The starting design was an 80-residue minibinder whose two helices lay against a largely helical stretch of glutaminyl-tRNA synthetase.

Target sequence: MIQTQYTSFEEIDRDLKILKLQRQIEEEKVKLAVQNTKEELYPTNILGGLAPLLQKVAISLIAKKLLKKLG

Starting design: SNKHKFSPKEIEEIVKEMRKIQKEITRDVVKDVVSMVKDFAKKNGISISKKALNSIANFVKAIAIYTLSTVFTPKLEELL

Modelled complex:
Amino acid sequence: MIQTQYTSFEEIDRDLKILKLQRQIEEEKVKLAVQNTKEELYPTNILGGLAPLLQKVAISLIAKKLLKKLG
Amino acid sequence: SNKHKFSPKEIEEIVKEMRKIQKEITRDVVKDVVSMVKDFAKKNGISISKKALNSIANFVKAIAIYTLSTVFTPKLEELL
């Protein structure tokens, strides 16, 4: 569990290790979500090939929105 | 590296802002991509089930969470 209050650097180091593990878990979730989306889009052949395109579009939108929030 | 450029309280505030940004961007990107898929399907006469739309939403949500974690985790590490 990532804490919302930090009183020491040890707490932050622990949460950083947790975030690194959560990143690995989220990568596996993406792989599973690709397979699930392919199966749900299969009956609609036009959409079945769109998963890589949707991924690229999503990453581009994330980058745009992140730059707008930081900049 | 210079250990502890920021206090734990300062890092706490940065983490709160990162979490807020992650939630907002994830929500907005999911909404935008689902709308784009619906518009594409409507314009091309494609029938798309609610189950398929939910799968796309979950797929985009997973992408957003992972992509943002690849940015925010290294930035937190740099603050230490």
């Amino acid at each position: 569990m990532i804490q919302t209050q930090y009183t020491s650097f040890e707490e932050i180091d622990r949460d950083l290790k947790i975030l690194k593990l959560q990143r690995q878990i989220e990568e596996e979730k993406v792989k599973l979500a690709v397979q699930n989306t392919k199966e749900e889009l299969y009956p609609t052949n036009i959409l079945g090939g769109l998963a890589p395109l949707l991924q690229k579009v999503a990453i581009s939108l994330i980058a745009k929105k992140l730059l707008k929030k930081l900049g | 590296s210079n250990k502890h450029k920021f206090s734990p309280k300062e890092i706490e505030e940065i983490v709160k802002e990162m979490r807020k940004i992650q939630k907002e961007i994830t929500r907005d990107v999911v909404k935008d991509v689902v709308s784009m898929v619906k518009d594409f399907a409507k314009k091309n006469g494609i029938s798309i089930s609610k189950k398929a739309l939910n799968s796309i939403a979950n797929f985009v949500k997973a992408i957003a969470i992972y992509t943002l974690s690849t940015v925010f985790t290294p930035k937190l590490e740099e603050l230490l």

Every structure described here, and every gain, loss or tie, came from computation rather than measurement. The binder's first helix ran from the target's N-terminal loop, around Tyr6, to the target helix bearing Leu54, Ile62 and Lys69. The binder's second helix followed the target from Glu40 back to Leu16, also touching Ile62 and Leu66. Each mutant was made from the current lead, initially this design, and compared with it.

A64Y gave a poorer predicted binder. In the binder's second helix, Ala64 had rested against target Ile62, and tyrosine found no further partner. Binder Val29 also lost target Ala58, suggesting that the bulky ring disturbed a close fit.

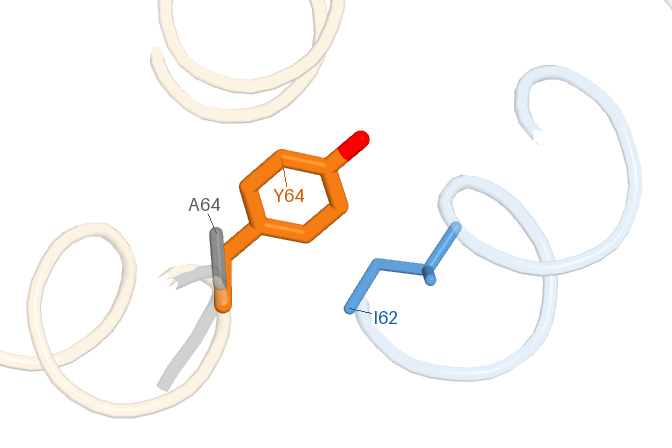
A64Y beside target Ile62, with the old side chain in gray, the new one in orange and target residues in blue. Here and below, any dashes link polar atoms that lie close in one sampled model; the text goes by what most predictions agree on, which may be fewer bonds.

H4G was predicted to be harmful. His4, in the binder's opening loop, had leaned on target Phe9, whereas glycine made no lasting contact. The hydrogen bond from binder Glu12 to the target's Tyr6 backbone also disappeared, so the histidine may have steadied this end of the interface.

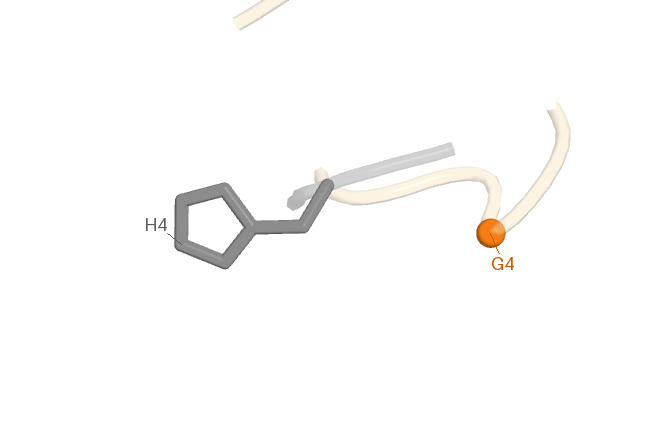
H4G, with the old binder laid onto the new pose and no target residue near enough to draw.

With Q22K, predicted affinity increased. Neither side chain at this first-helix position held a steady contact with the target. Binder Leu80 gained target Phe9 while binder Arg19 lost target Ile2, an exchange that did not clearly explain the benefit. This mutant became the current lead.

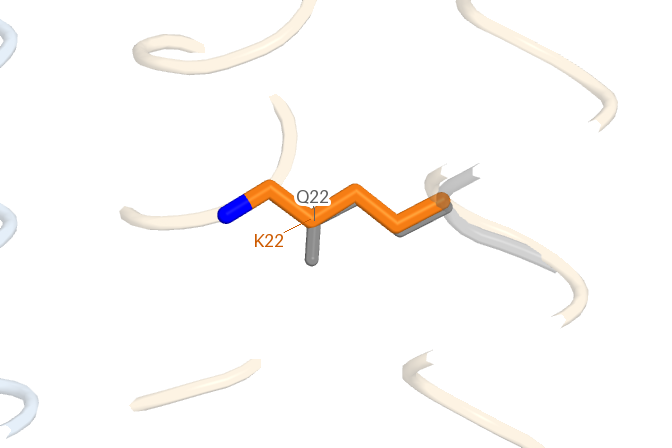
Q22K, with no target residue near enough to draw.

V37D made the modelled interaction much weaker. Val37, in the binder's first helix, had only grazed target Leu54, but aspartate lost even that, and binder Ile25 left target Ile62 and Leu66. A carboxylate is costly to shield from water, and it probably unsettled this nonpolar surface.

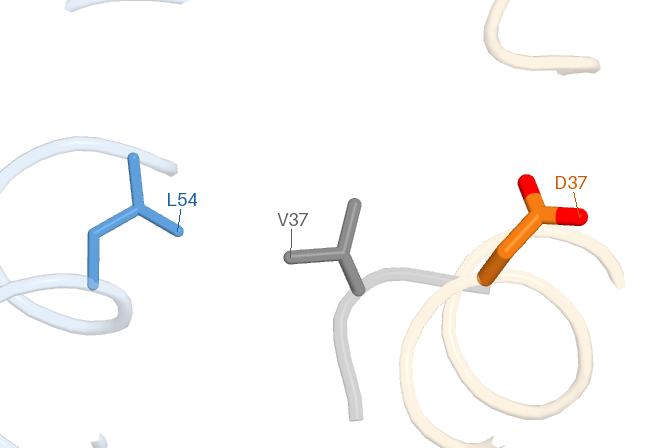
V37D and target Leu54.

S7F produced a far poorer predicted binder. Serine and phenylalanine alike merely brushed target Phe9 from the binder's opening loop. However, binder Pro8 lost target Thr7, and the hydrogen bond to the target's Tyr6 backbone vanished. Serine often caps the start of a helix, a role the ring may have been unable to fill.

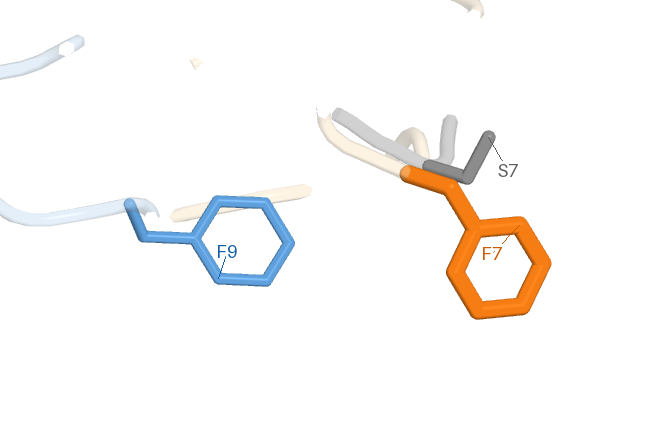
S7F and target Phe9.

Predicted affinity decreased sharply with Y66N. From the binder's second helix, Tyr66 had spread across target Arg23, Glu26, Glu27 and Val30, while asparagine reached only Glu27 and Val30. An aromatic ring can cover the hydrocarbon stems of charged residues, and the small amide was probably too short to do so.

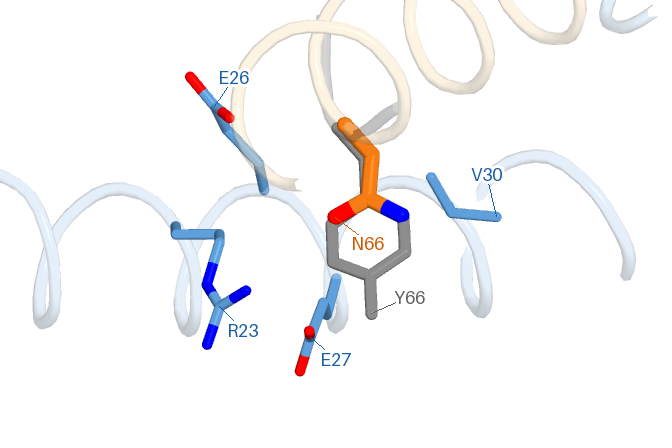
Y66N among target Arg23, Glu26, Glu27 and Val30.

Y66E was predicted to be harmful, though less severely. Glutamate kept target Glu26, Glu27 and Val30, but lost Arg23 and brought a like charge close to Glu27. Its longer reach, and a new hydrogen bond from binder Thr70 to target Arg23, may have softened the loss of the ring.

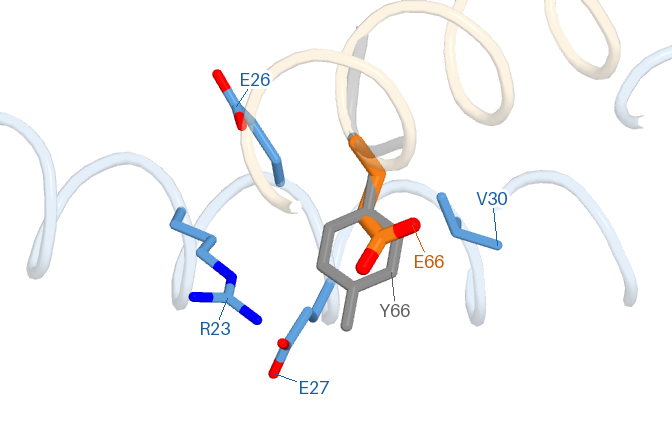
Y66E among target Arg23, Glu26, Glu27 and Val30.

K75R left predicted affinity about the same. Neither residue at this position in the binder's second helix engaged the target steadily, and the positive charge was conserved. Lysine was retained.

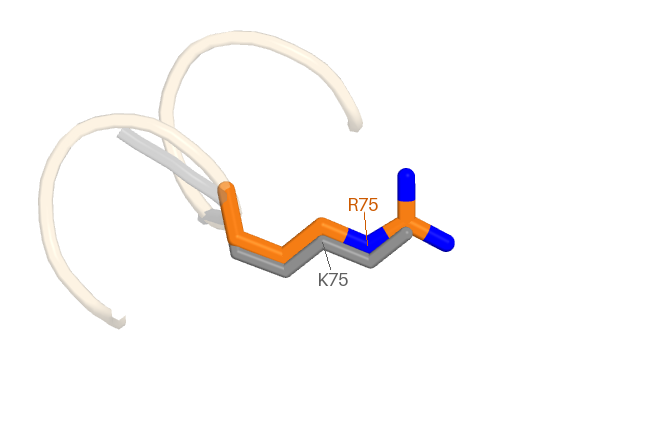
K75R, with no target residue close enough to show.

The modelled interaction got stronger with A62W. Ala62, in the binder's second helix, had touched only target Val30, whereas tryptophan extended to Glu26 and Lys29 as well. Binder Phe59 also gained target Leu54. The broad indole apparently covered surface that alanine had left open, and this mutant became the current lead.

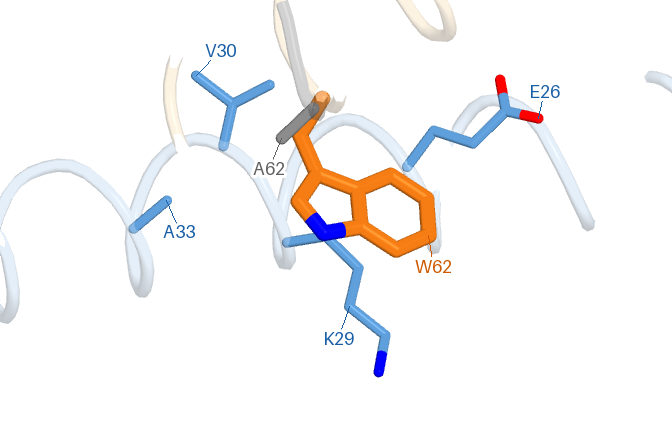
A62W with target Glu26, Lys29, Val30 and Ala33.

E24W was predicted to be harmless but no improvement. Glu24, in the binder's first helix, had formed a salt bridge with target Lys69, and tryptophan found no stable partner. The bridge evidently contributed little, as is common for ion pairs exposed to water. The current lead kept its glutamate.

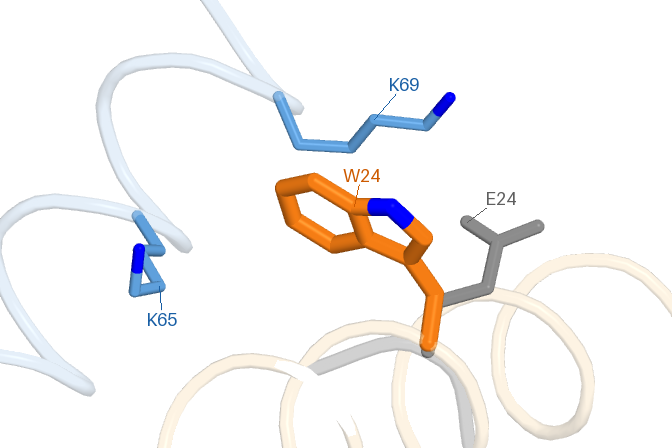
E24W with target Lys65 and Lys69.

V29E yielded a poorer predicted binder. Val29, in the binder's first helix, had nestled among target Ala58, Leu61, Ile62 and Lys65. Glutamate held none of them, and binder Ile25 lost target Ile62 and Leu66. Despite the nearby lysine, this site appeared to need nonpolar packing more than a complementary charge.

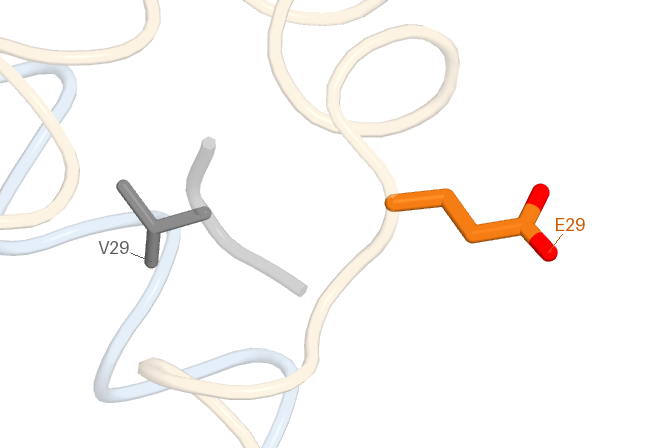
V29E, with the old binder laid onto the new pose and no target residue near enough to draw.

I65N made no appreciable difference to the modelled interaction. Isoleucine and asparagine both lay against target Glu26 from the binder's second helix, so this contact did not seem to require a hydrophobic side chain. The change was not carried forward.

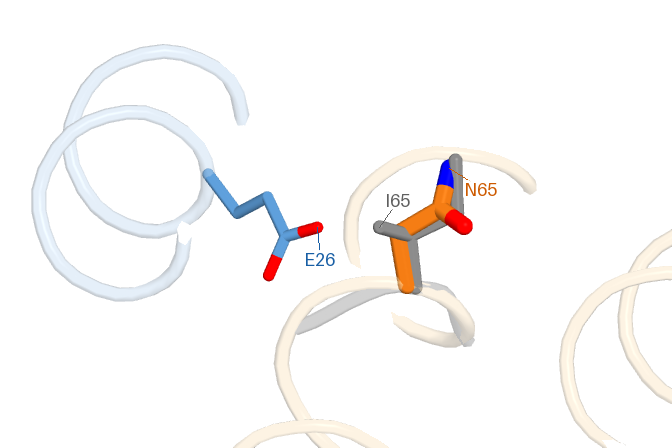
I65N beside target Glu26.

With V71I, predicted affinity was essentially unchanged. Val71, in the binder's second helix, had only skimmed target Leu66, and the slightly longer isoleucine settled against it. The fuller contact brought no evident benefit, and valine stayed.

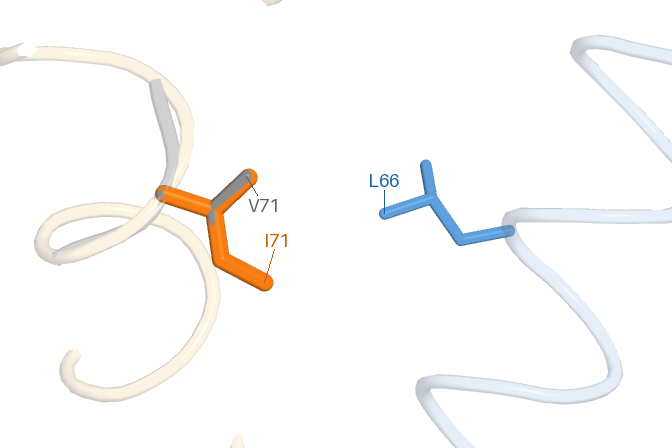
V71I beside target Leu66.

W62I weakened the modelled interaction. Isoleucine kept target Lys29 and Val30 and added Ala33, but gave up Glu26, and binder Lys51 lost its salt bridge with target Glu40. Taken with the earlier alanine, this suggested that tryptophan's breadth mattered beyond simple hydrophobicity.

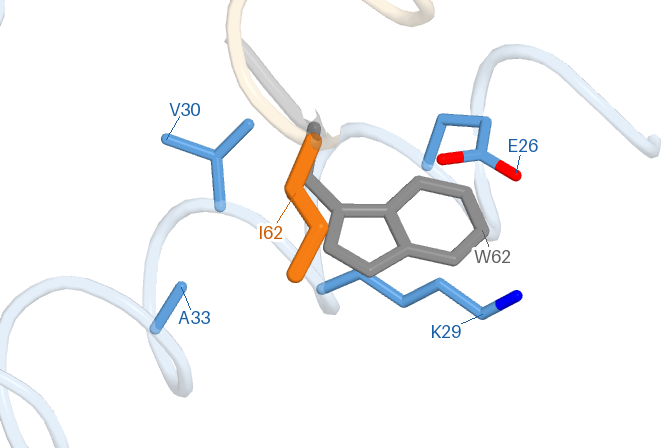
W62I with target Glu26, Lys29, Val30 and Ala33.

Predicted affinity decreased with V33W. Val33, in the binder's first helix, had lightly touched target Leu54, Val57, Ala58 and Leu61. Tryptophan pressed on Leu54 and Val57, but binder Val29 lost target Ala58 and binder Ile56 lost target Leu54. The large ring probably made its contacts by displacing its neighbors.

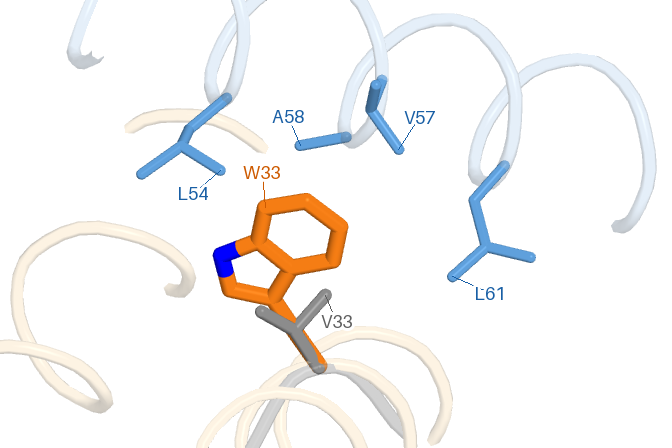
V33W with target Leu54, Val57, Ala58 and Leu61.

S55D was predicted to be harmful. Ser55, in the binder's second helix, had touched target Thr37 and Glu40, with a hydrogen bond from its backbone to Thr37. Aspartate preserved that bond but lost the packing on Thr37 and placed a negative charge beside Glu40, making repulsion a likely cause.

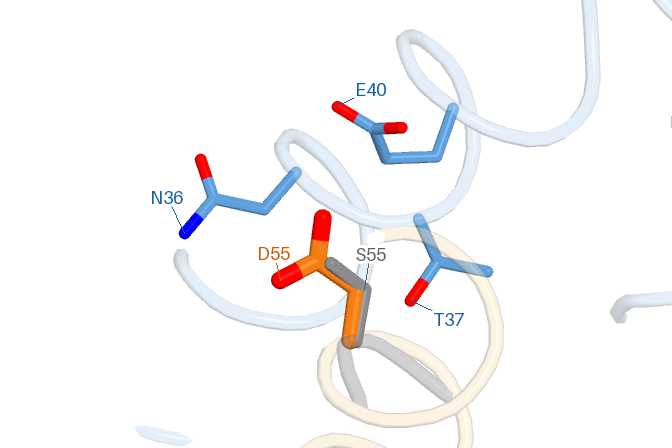
S55D with target Asn36, Thr37 and Glu40.

I25K gave a poorer predicted binder. Ile25, in the binder's first helix, had fitted among target Ile62, Lys65, Leu66 and Lys69. Lysine kept none of these contacts, and the salt bridge from binder Glu24 to target Lys69 broke. A positive charge was presumably ill suited to a nonpolar patch bordered by lysines.

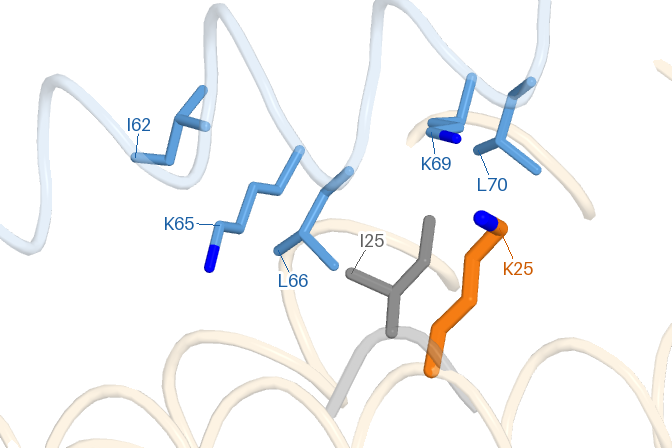
I25K with target Ile62, Lys65, Leu66, Lys69 and Leu70.

With V15A, the modelled interaction got much weaker. Val15, in the binder's first helix, had rested on target Tyr6, whereas alanine made only glancing contact with target Ile2. Binder Ile11 lost target Tyr6 too, suggesting that the valine supported a small hydrophobic cluster around that ring.

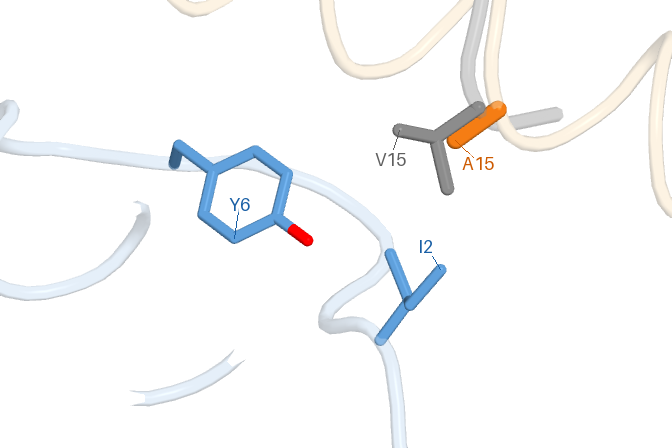
V15A with target Ile2 and Tyr6.

F59M was predicted to be helpful. In the binder's second helix, methionine kept phenylalanine's contacts with target Ala33, Val34 and Leu54, and exchanged Ala51 for Thr37. Binder Val37 also settled onto target Leu54, and binder Ser55 gained a hydrogen bond to the target's Thr37 backbone. The flexible side chain may have fitted between the target's helices more easily than a rigid ring, and the change was kept.

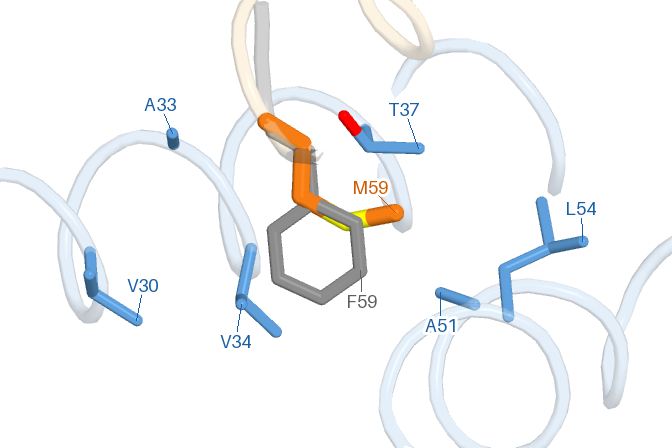
F59M with target Val30, Ala33, Val34, Thr37, Ala51 and Leu54.

The best design overall was therefore Q22K+A62W+F59M, a far better predicted binder than the start.

Final design: SNKHKFSPKEIEEIVKEMRKIKKEITRDVVKDVVSMVKDFAKKNGISISKKALNSIANMVKWIAIYTLSTVFTPKLEELL

Its interface was modelled with confidence. Binder Lys22 now formed a salt bridge with target Glu26, a possible reason for its benefit, although the pairing was not seen when the change was introduced.

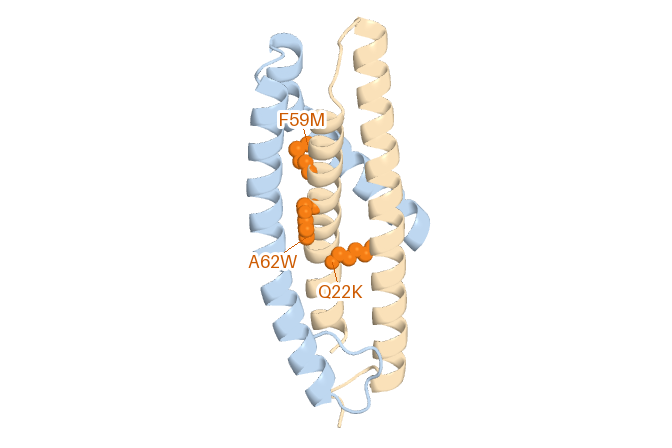
The final complex, with the target in pale blue, the binder in pale orange and the side chains that differ from the start as orange spheres.

For this target, the predictions favored nonpolar packing with side chains sized to each site. In the binder's first helix, that meant Val15 against target Tyr6, and compact aliphatic residues at 25, 29, 33 and 37 along the target surface from Leu54 to Lys69. In the second helix, they favored flexible Met59 near target Val34 and Leu54, broad aromatic Trp62 and Tyr66 over the target stretch from Arg23 to Val30, and small, neutral Ser55 beside target Thr37 and Glu40. They also preferred lysine at binder position 22, and His4 and Ser7 in the opening loop. Binder positions 24, 65, 71 and 75 tolerated the changes tried.

The predictions argued against charges at binder positions 25, 29 and 37, acidic residues facing the target's glutamates at 55 and 66, bulky rings at 7, 33 and 64, and smaller side chains at 4, 15, 62 and 66.